Side-chain substitutions in a minibinder against a DsrE family protein

The target is a bacterial protein of the DsrE family, with this sequence: MNTETRDLVVVVTHGIDHELSSVGLVIALGGMTSGLKVSIFLTSSGVDLVRRGAADTTHVKPLEPLADMLRDFVARGGTLWACTPCVKSRGYTQENLMEGVVIAGSSVMHELIKRGAATLSF

Its binding site is a largely nonpolar helical surface, bordered by a strand, loops and several acidic side chains. The starting binder has 66 residues in three helices: SEETEEILVEGMAAIYSFLGFSEEEAEEAAREQAPVWLKYFKGMTPEEARRMKRLIMEEVRRRRAQ

Predicted complex (target, then binder):
Amino acid sequence: MNTETRDLVVVVTHGIDHELSSVGLVIALGGMTSGLKVSIFLTSSGVDLVRRGAADTTHVKPLEPLADMLRDFVARGGTLWACTPCVKSRGYTQENLMEGVVIAGSSVMHELIKRGAATLSF
Amino acid sequence: SEETEEILVEGMAAIYSFLGFSEEEAEEAAREQAPVWLKYFKGMTPEEARRMKRLIMEEVRRRRAQ
């Protein structure tokens, strides 16, 4: 008997030194472990999390491991989106972003929501 | 610490309760995933864990109100 895997979209709006960014990543990683299909949509300051090297500069304990969590999420096959207008307004190109990031508009979330995805924002 | 783990498990379980899991299933899911995220929080104090739990619960409450 097939059980449909529920999609979870975690929206992250805060930057590299905000504890909510790490909360979002923890929930995303935990969700994947518990069988959810997890996507992270980075918008506003959240796109700075994936600027190449940026997350390695956080000094906030216990949130220090943000870069490691991002790499773990991508390595586990998580979907990581960076909001197109937010990236463009900052002058970033794909070369400025970490491996595994997809620059995309919000329509990618809308597709998942139409299929019943739950959303949480941080 | 064991106290820190329990606090975080409670917060994560709230996510799964929001997603429609029973109370027992939500706690089980949170405990099953704990090894994955606990490794990132070595040295976290119970006070820091309580703050993280509060942040999670605030988002759950906002979603329930919508």

Binder helix 1 lies against target V26, I27, L36 and L120. Helix 2 crosses target G30 and T33 and reaches D72, while helix 3 runs from target P62 and E19 to the strand at T119 to F122. All structures and binding effects described here are computed, not measured. Each round is compared with the baseline, the best design up to that point, and its substitutions are carried forward only if they improve on it.

Round 1. In terms of binding the target, K39E with R63A is predicted to make the binder far inferior to the baseline. Binder K39 sits near the like charge of target R76, while binder R63 hydrogen bonds to target T119 and S121. The variant cannot be placed reliably on the target. Glutamate should relieve the repulsion, but alanine cannot supply the side-chain hydrogen bonds, which may be the greater cost.

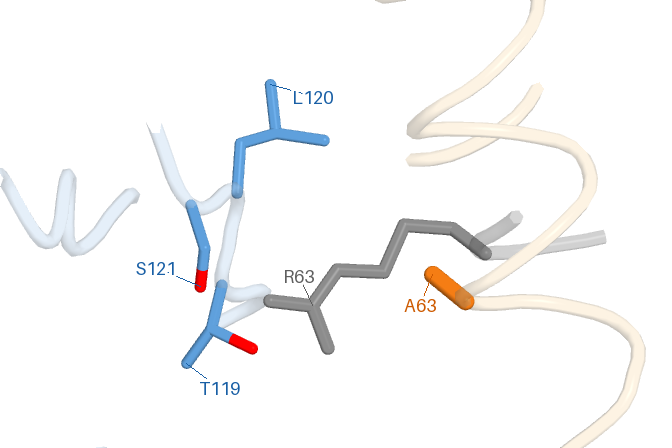
R63A is shown beside target T119, L120 and S121, with the old side chain gray, the new one orange and target residues blue. Throughout, dashed lines are the polar contacts of just the one model drawn; the description keeps to bonds found in a majority of the models.

Round 2. With L19K and I56K, affinity is expected to fall sharply. Binder L19 makes a backbone hydrogen bond with target R6, and binder I56 grazes target V23 and I27. No dependable binding geometry emerges. Both substitutions put charge near nonpolar surface, where stripping water from lysine is probably costly.

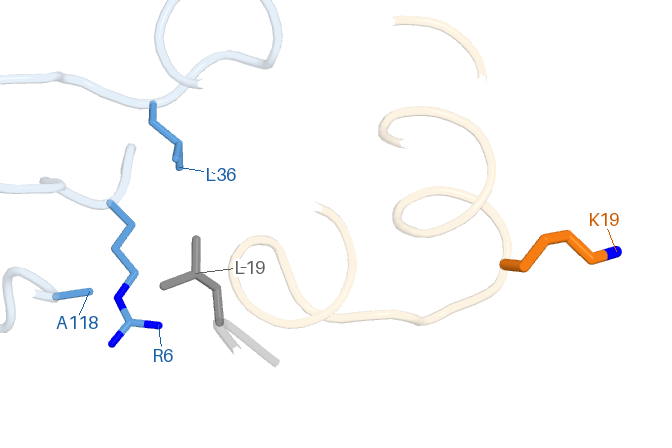
L19K is overlaid on the earlier pose, near target R6, L36 and A118.

Round 3. Combining Y16L and E32F weakens predicted binding. Binder Y16 rests against target S34 and L36, whereas leucine only brushes S34. Binder F32 packs against target T33, which the glutamate scarcely reached. The added packing apparently fails to make up for the lost tyrosine contacts.

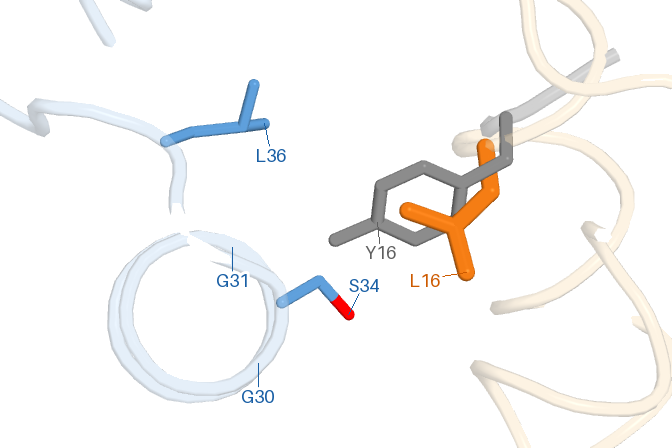
Y16L is shown with target G30, G31, S34 and L36.

Round 4. The modelled interaction of the Y40F and R51E variant loses much of the baseline's strength. Binder Y40 lies among target L29, P65, D68 and M69 and hydrogen bonds to D72, while binder R51 forms a salt bridge with target E19. The variant's position is uncertain. Phenylalanine lacks the bonding hydroxyl, and glutamate would face another acid, so either change could be responsible.

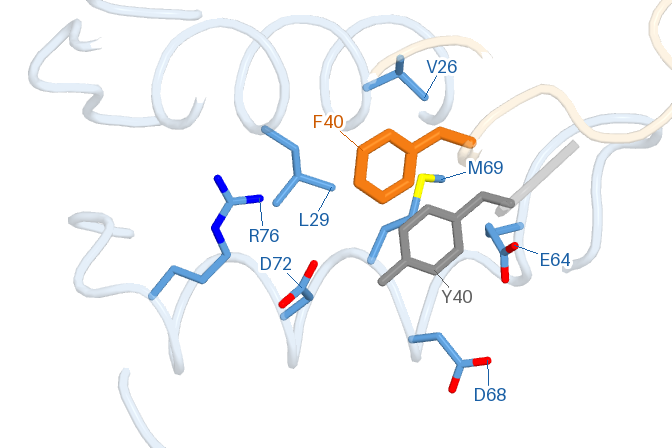
Y40F is shown among target L29, D68, M69 and D72.

Round 5. As a partner for the target, the K39R and M52F variant is predicted to be much poorer than the baseline. Arginine preserves the positive charge near target R76, and phenylalanine replaces a flexible methionine that fits against target V23. A rigid ring may crowd this spot, but there is no trustworthy model of the complex to confirm it.

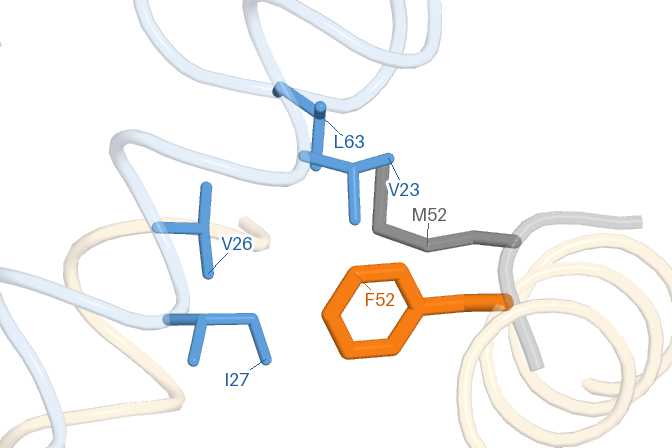
M52F is shown with target V23, V26, I27 and L63.

Round 6. After Y16I and Q33Y, computed affinity drops steeply. Binder Q33 hydrogen bonds to target S34 and the backbone of G30, beside the patch covered by binder Y16. The variant finds no convincing fit. Removing one ring and introducing another probably disturbs the match to this stretch of target helix.

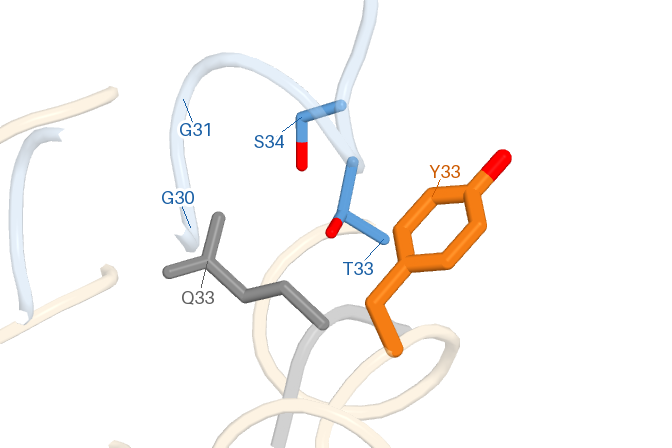
Q33Y is overlaid on the earlier pose, against target G30, G31, T33 and S34.

Round 7. Combining F18Y and F41V improves predicted binding. Binder Y18 keeps the contact with target L120, adds A118 and hydrogen bonds to the backbone of T119. Tyrosine plausibly suits this strand because it offers both a ring for packing and a hydroxyl for the backbone. Binder V41 retains target V26 and gains L63. Elsewhere, binder Y40 gains a backbone hydrogen bond with target E64, while binder Q33 loses its bond to target S34. Neither substitution can be credited alone, and both enter the baseline.

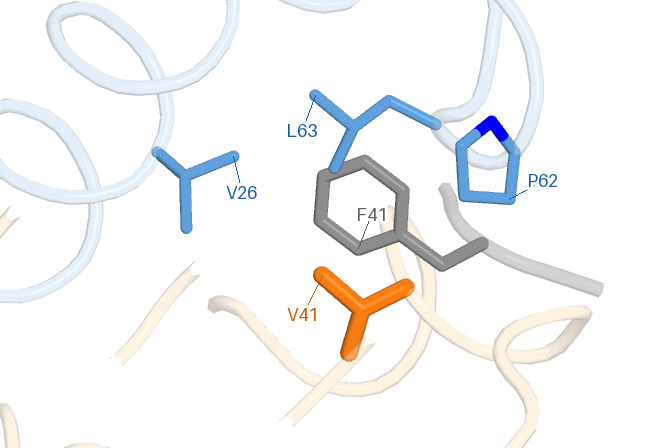
F41V is shown with target V26, P62 and L63.

Round 8. The interaction made by the W37F and E48T variant is predicted to be far weaker than the baseline's. Binder W37 now lies over target G30, and binder E48 against target P62. Both replacements are smaller and might loosen this packing, but without a reliable bound structure the cause remains open.

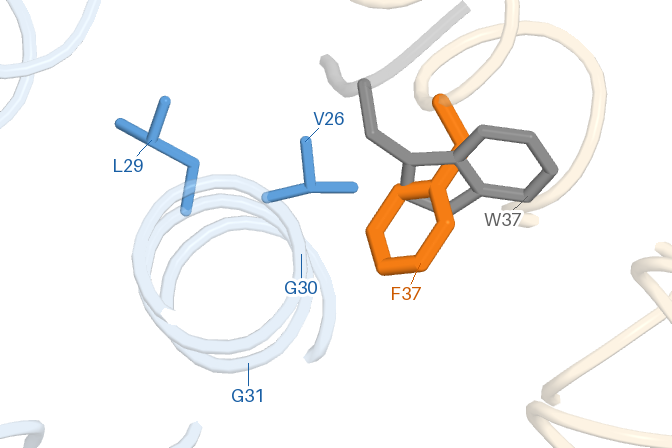
W37F is shown with target V26, L29, G30 and G31.

Round 9. For binding the target, L19W with I56M is expected to leave the design well below the baseline. Binder L19 fits against target L36 and A118, and binder I56 against target I27. The variant has no well-defined placement. Tryptophan may be too bulky for the leucine's space, and methionine gives up isoleucine's compact, branched shape.

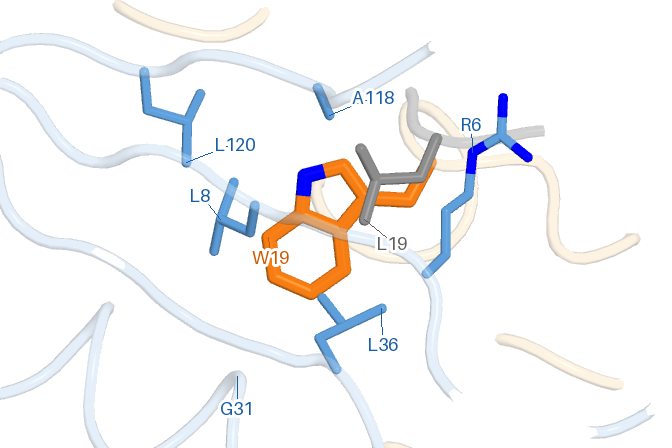
L19W is shown among target R6, L8, L36, A118 and L120.

Round 10. With Q33R and R51G, predicted affinity decreases greatly. Binder Q33 sits against target G30, and binder R51 pairs with target E19. No credible complex results. Glycine removes the salt bridge and may destabilize helix 3, while a long, charged arginine may fit poorly against target G30.

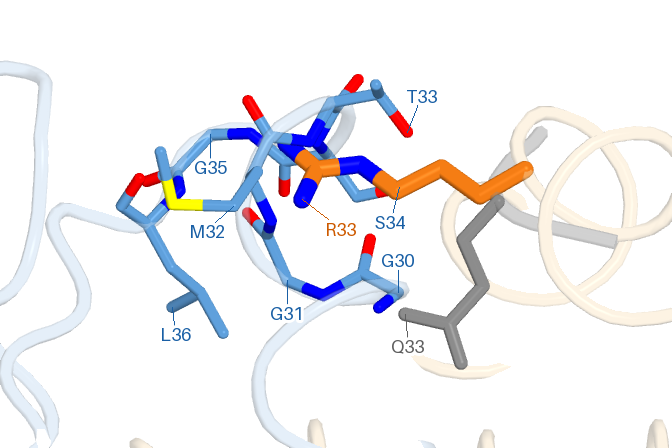
Q33R is overlaid on the earlier pose, beside target G30 through L36.

Round 11. Together, E48A and R63I severely weaken modelled binding. Alanine shortens the side chain that meets target P62, and isoleucine cannot reproduce the arginine's hydrogen bonds to target T119 and S121. The bound arrangement is unresolved, but the parallel with round 1 suggests that binder position 63 needs a hydrogen bond donor.

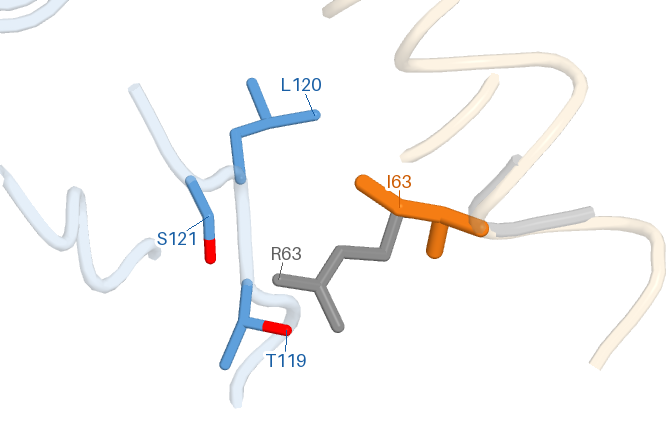
R63I is overlaid on the earlier pose, beside target T119, L120 and S121.

Round 12. The computed interaction of the A29N and E48W variant loses considerable strength against the baseline. Binder A29 has no steady partner, whereas N29 makes a backbone hydrogen bond with target S34. Binder W48 keeps target P62 and adds L63. Meanwhile, binder M44 and M52 lose their packing against target L63 and V26, respectively. This mixture of gains and losses does not readily explain so large a decline.

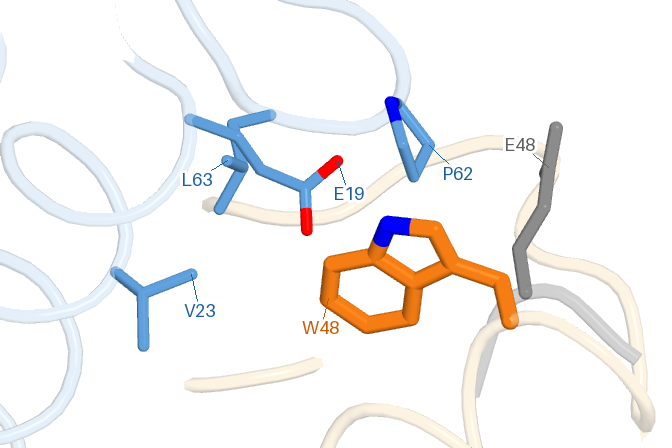
E48W is shown with target E19, V23, P62 and L63.

Round 13. In predicted binding, L55Y with E59D makes the design far inferior to the baseline. Binder L55 touches target L20, while binder E59 lies along target L120 to F122 and hydrogen bonds to the S121 backbone. The variant cannot be positioned with confidence. Aspartate may be too short to reach the strand, and tyrosine too large for the leucine's place.

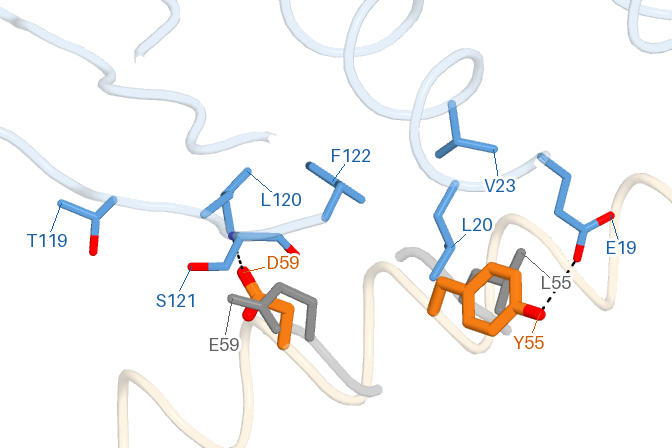
E59D and L55Y are shown with target E19, L20, V23 and T119 through F122.

Round 14. Given E32V and V36F, affinity is expected to decline markedly. Binder V32 lacks even the glutamate's light contact with target T33. Binder V36 meets target L29, T33 and R76, but F36 retains only T33. The larger side chain thus reaches less of the target, suggesting that a compact one fits this surface better.

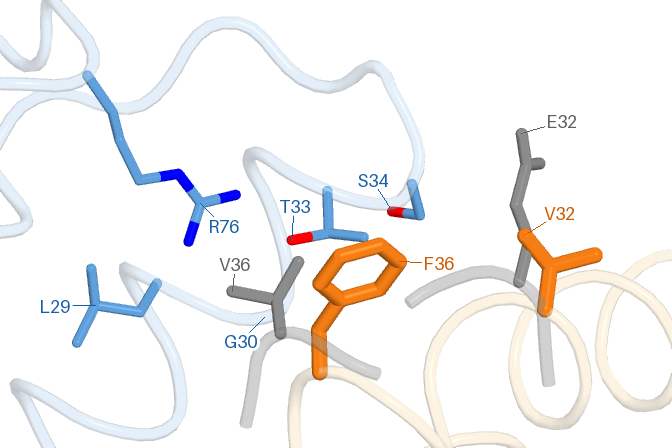
V36F and E32V are shown with target L29, G30, T33, S34 and R76.

Round 15. Combining W37F and R63K strengthens predicted binding. Binder F37 covers target G30 as the tryptophan did. Binder K63 gives up the bond to the target T119 backbone but still hydrogen bonds to T119 and S121, and adds packing against L120. Unlike alanine or isoleucine, lysine offers a long chain ending in a donor. Both substitutions join the baseline. The result also casts suspicion on E48T in round 8, although W37F is never tested alone.

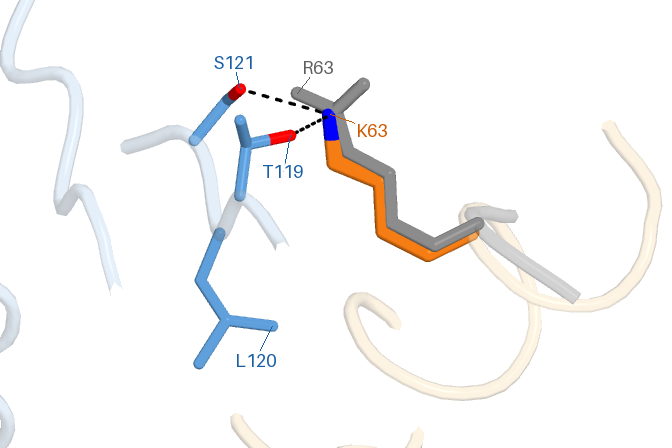
R63K is shown with target T119, L120 and S121.

Round 16. The modelled interaction of the Q33T and V41F variant gains strength over the baseline. Binder Q33, which at this stage touches target T33 and bonds to the M32 backbone, gives way to a threonine resting on target G30. Binder V41 contacts target V26 and L63, whereas the restored phenylalanine reaches target S22, V26, P62, P65 and M69. The binder also shifts, so that its Y16 hydrogen bonds to target S34 and its L19 backbone to that of target T5. A short side chain at binder position 33 may let the ring settle more fully, though the two effects cannot be separated. Both substitutions are kept.

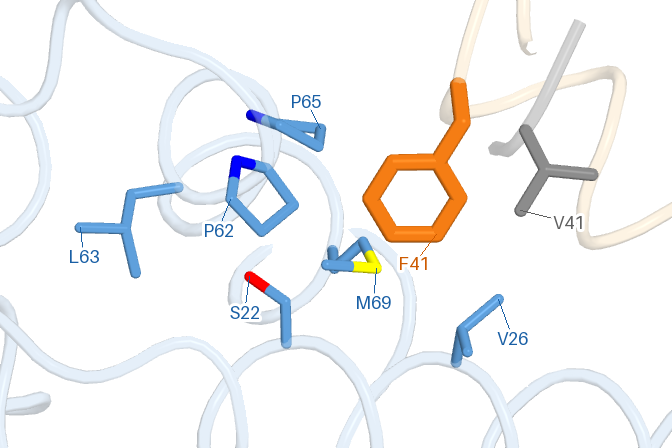
V41F is shown among target S22, V26, P62, L63, P65 and M69.

Round 17. Against this target, F37L with F41H is predicted to give a much poorer binder than the baseline. Binder L37 preserves the contact that F37 now makes with target V26. Binder H41, however, touches only target P62 and L63, leaving S22, V26, P65 and M69. Binder E48 also loses a salt bridge with target K61. The more polar histidine is probably ill suited to this largely nonpolar pocket.

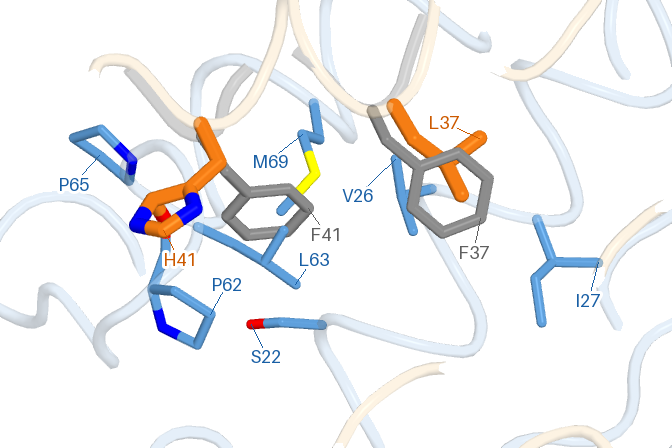
F41H and F37L are shown with target S22, V26, I27, P62, L63, P65 and M69.

Round 18. With G20H and E59H, computed affinity falls substantially. Binder G20 grazes target E4, while H20 has no steady partner. Binder H59 keeps the bond to the target S121 backbone and the contact with F122, but trades packing on L120 and S121 for L20. Binder Y16 also loses its hold on target S34 and L36. Preserving the backbone bond appears insufficient when packing changes across the site.

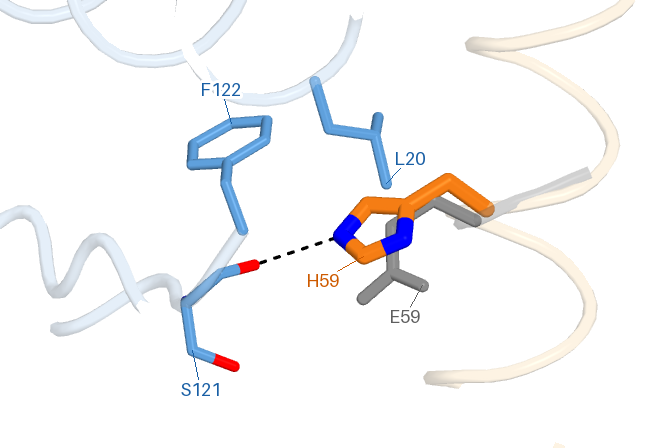
E59H is shown near target L20, S121 and F122, with the old binder overlaid on the new pose.

Round 19. Together, G20R and F21H greatly weaken predicted binding. Binder F21 packs against target E4, R6 and L36, and the variant has no reliable bound orientation. Histidine may cover that patch less well. Glycine may also be needed for the turn after helix 1, which would be consistent with round 18.

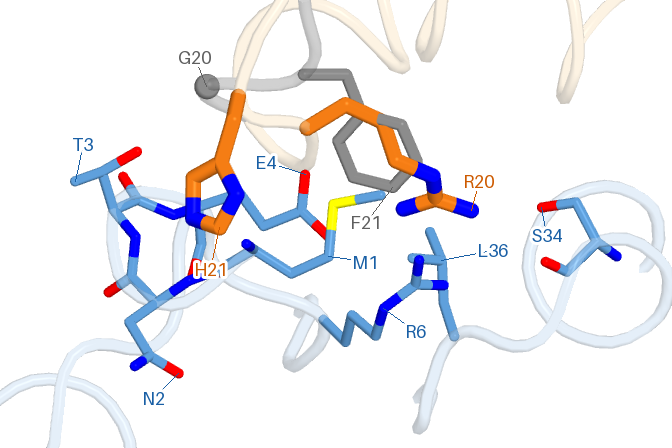
F21H and G20R are overlaid on the earlier pose, near target M1 through E4, R6, S34 and L36.

The best design is the one from round 16, with this sequence: SEETEEILVEGMAAIYSYLGFSEEEAEEAARETAPVFLKYFKGMTPEEARRMKRLIMEEVRRKRAQ

It carries F18Y, Q33T, W37F and R63K, with position 41 back at its original phenylalanine. Its interface is modelled with confidence, and it is predicted to bind far better than the starting design.

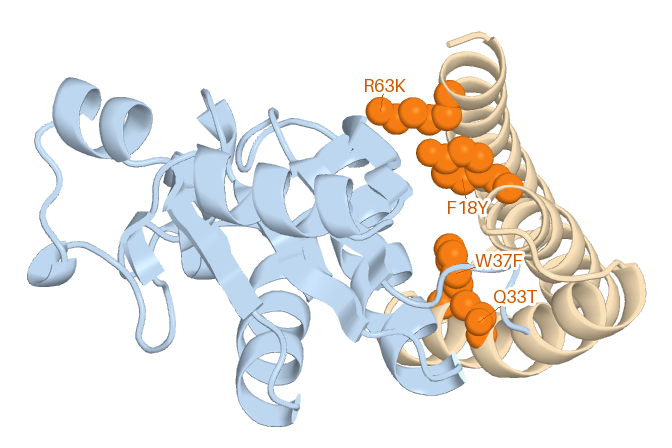
The final complex is shown with the target pale blue, the binder pale orange and the side chains that differ from the start as orange spheres.

Because the substitutions come in pairs, the preferences of single positions are inferences. Along the target strand from A118 to F122, the predictions favor side chains that both pack and hydrogen bond: binder Y18, E59 and a long donor such as K63. Over the target helix bearing V26 and G30, they favor compact binder residues at 33 and 36, beside a phenylalanine at 37. Binder Y40 and F41 fill the region around target P65 and M69, with the tyrosine bonding to target D72. Binder I15, Y16, L19, F21, L55 and I56 supply further packing, and binder E48 and R51 pair with target K61 and E19, respectively.

The predictions disfavor designs that put charged or more polar groups on the nonpolar patches, remove the salt bridge to target E19, or place short side chains at binder positions 59 and 63. They also argue against replacing binder G20 or adding bulky rings at binder positions 19, 33, 36, 48, 52 and 55.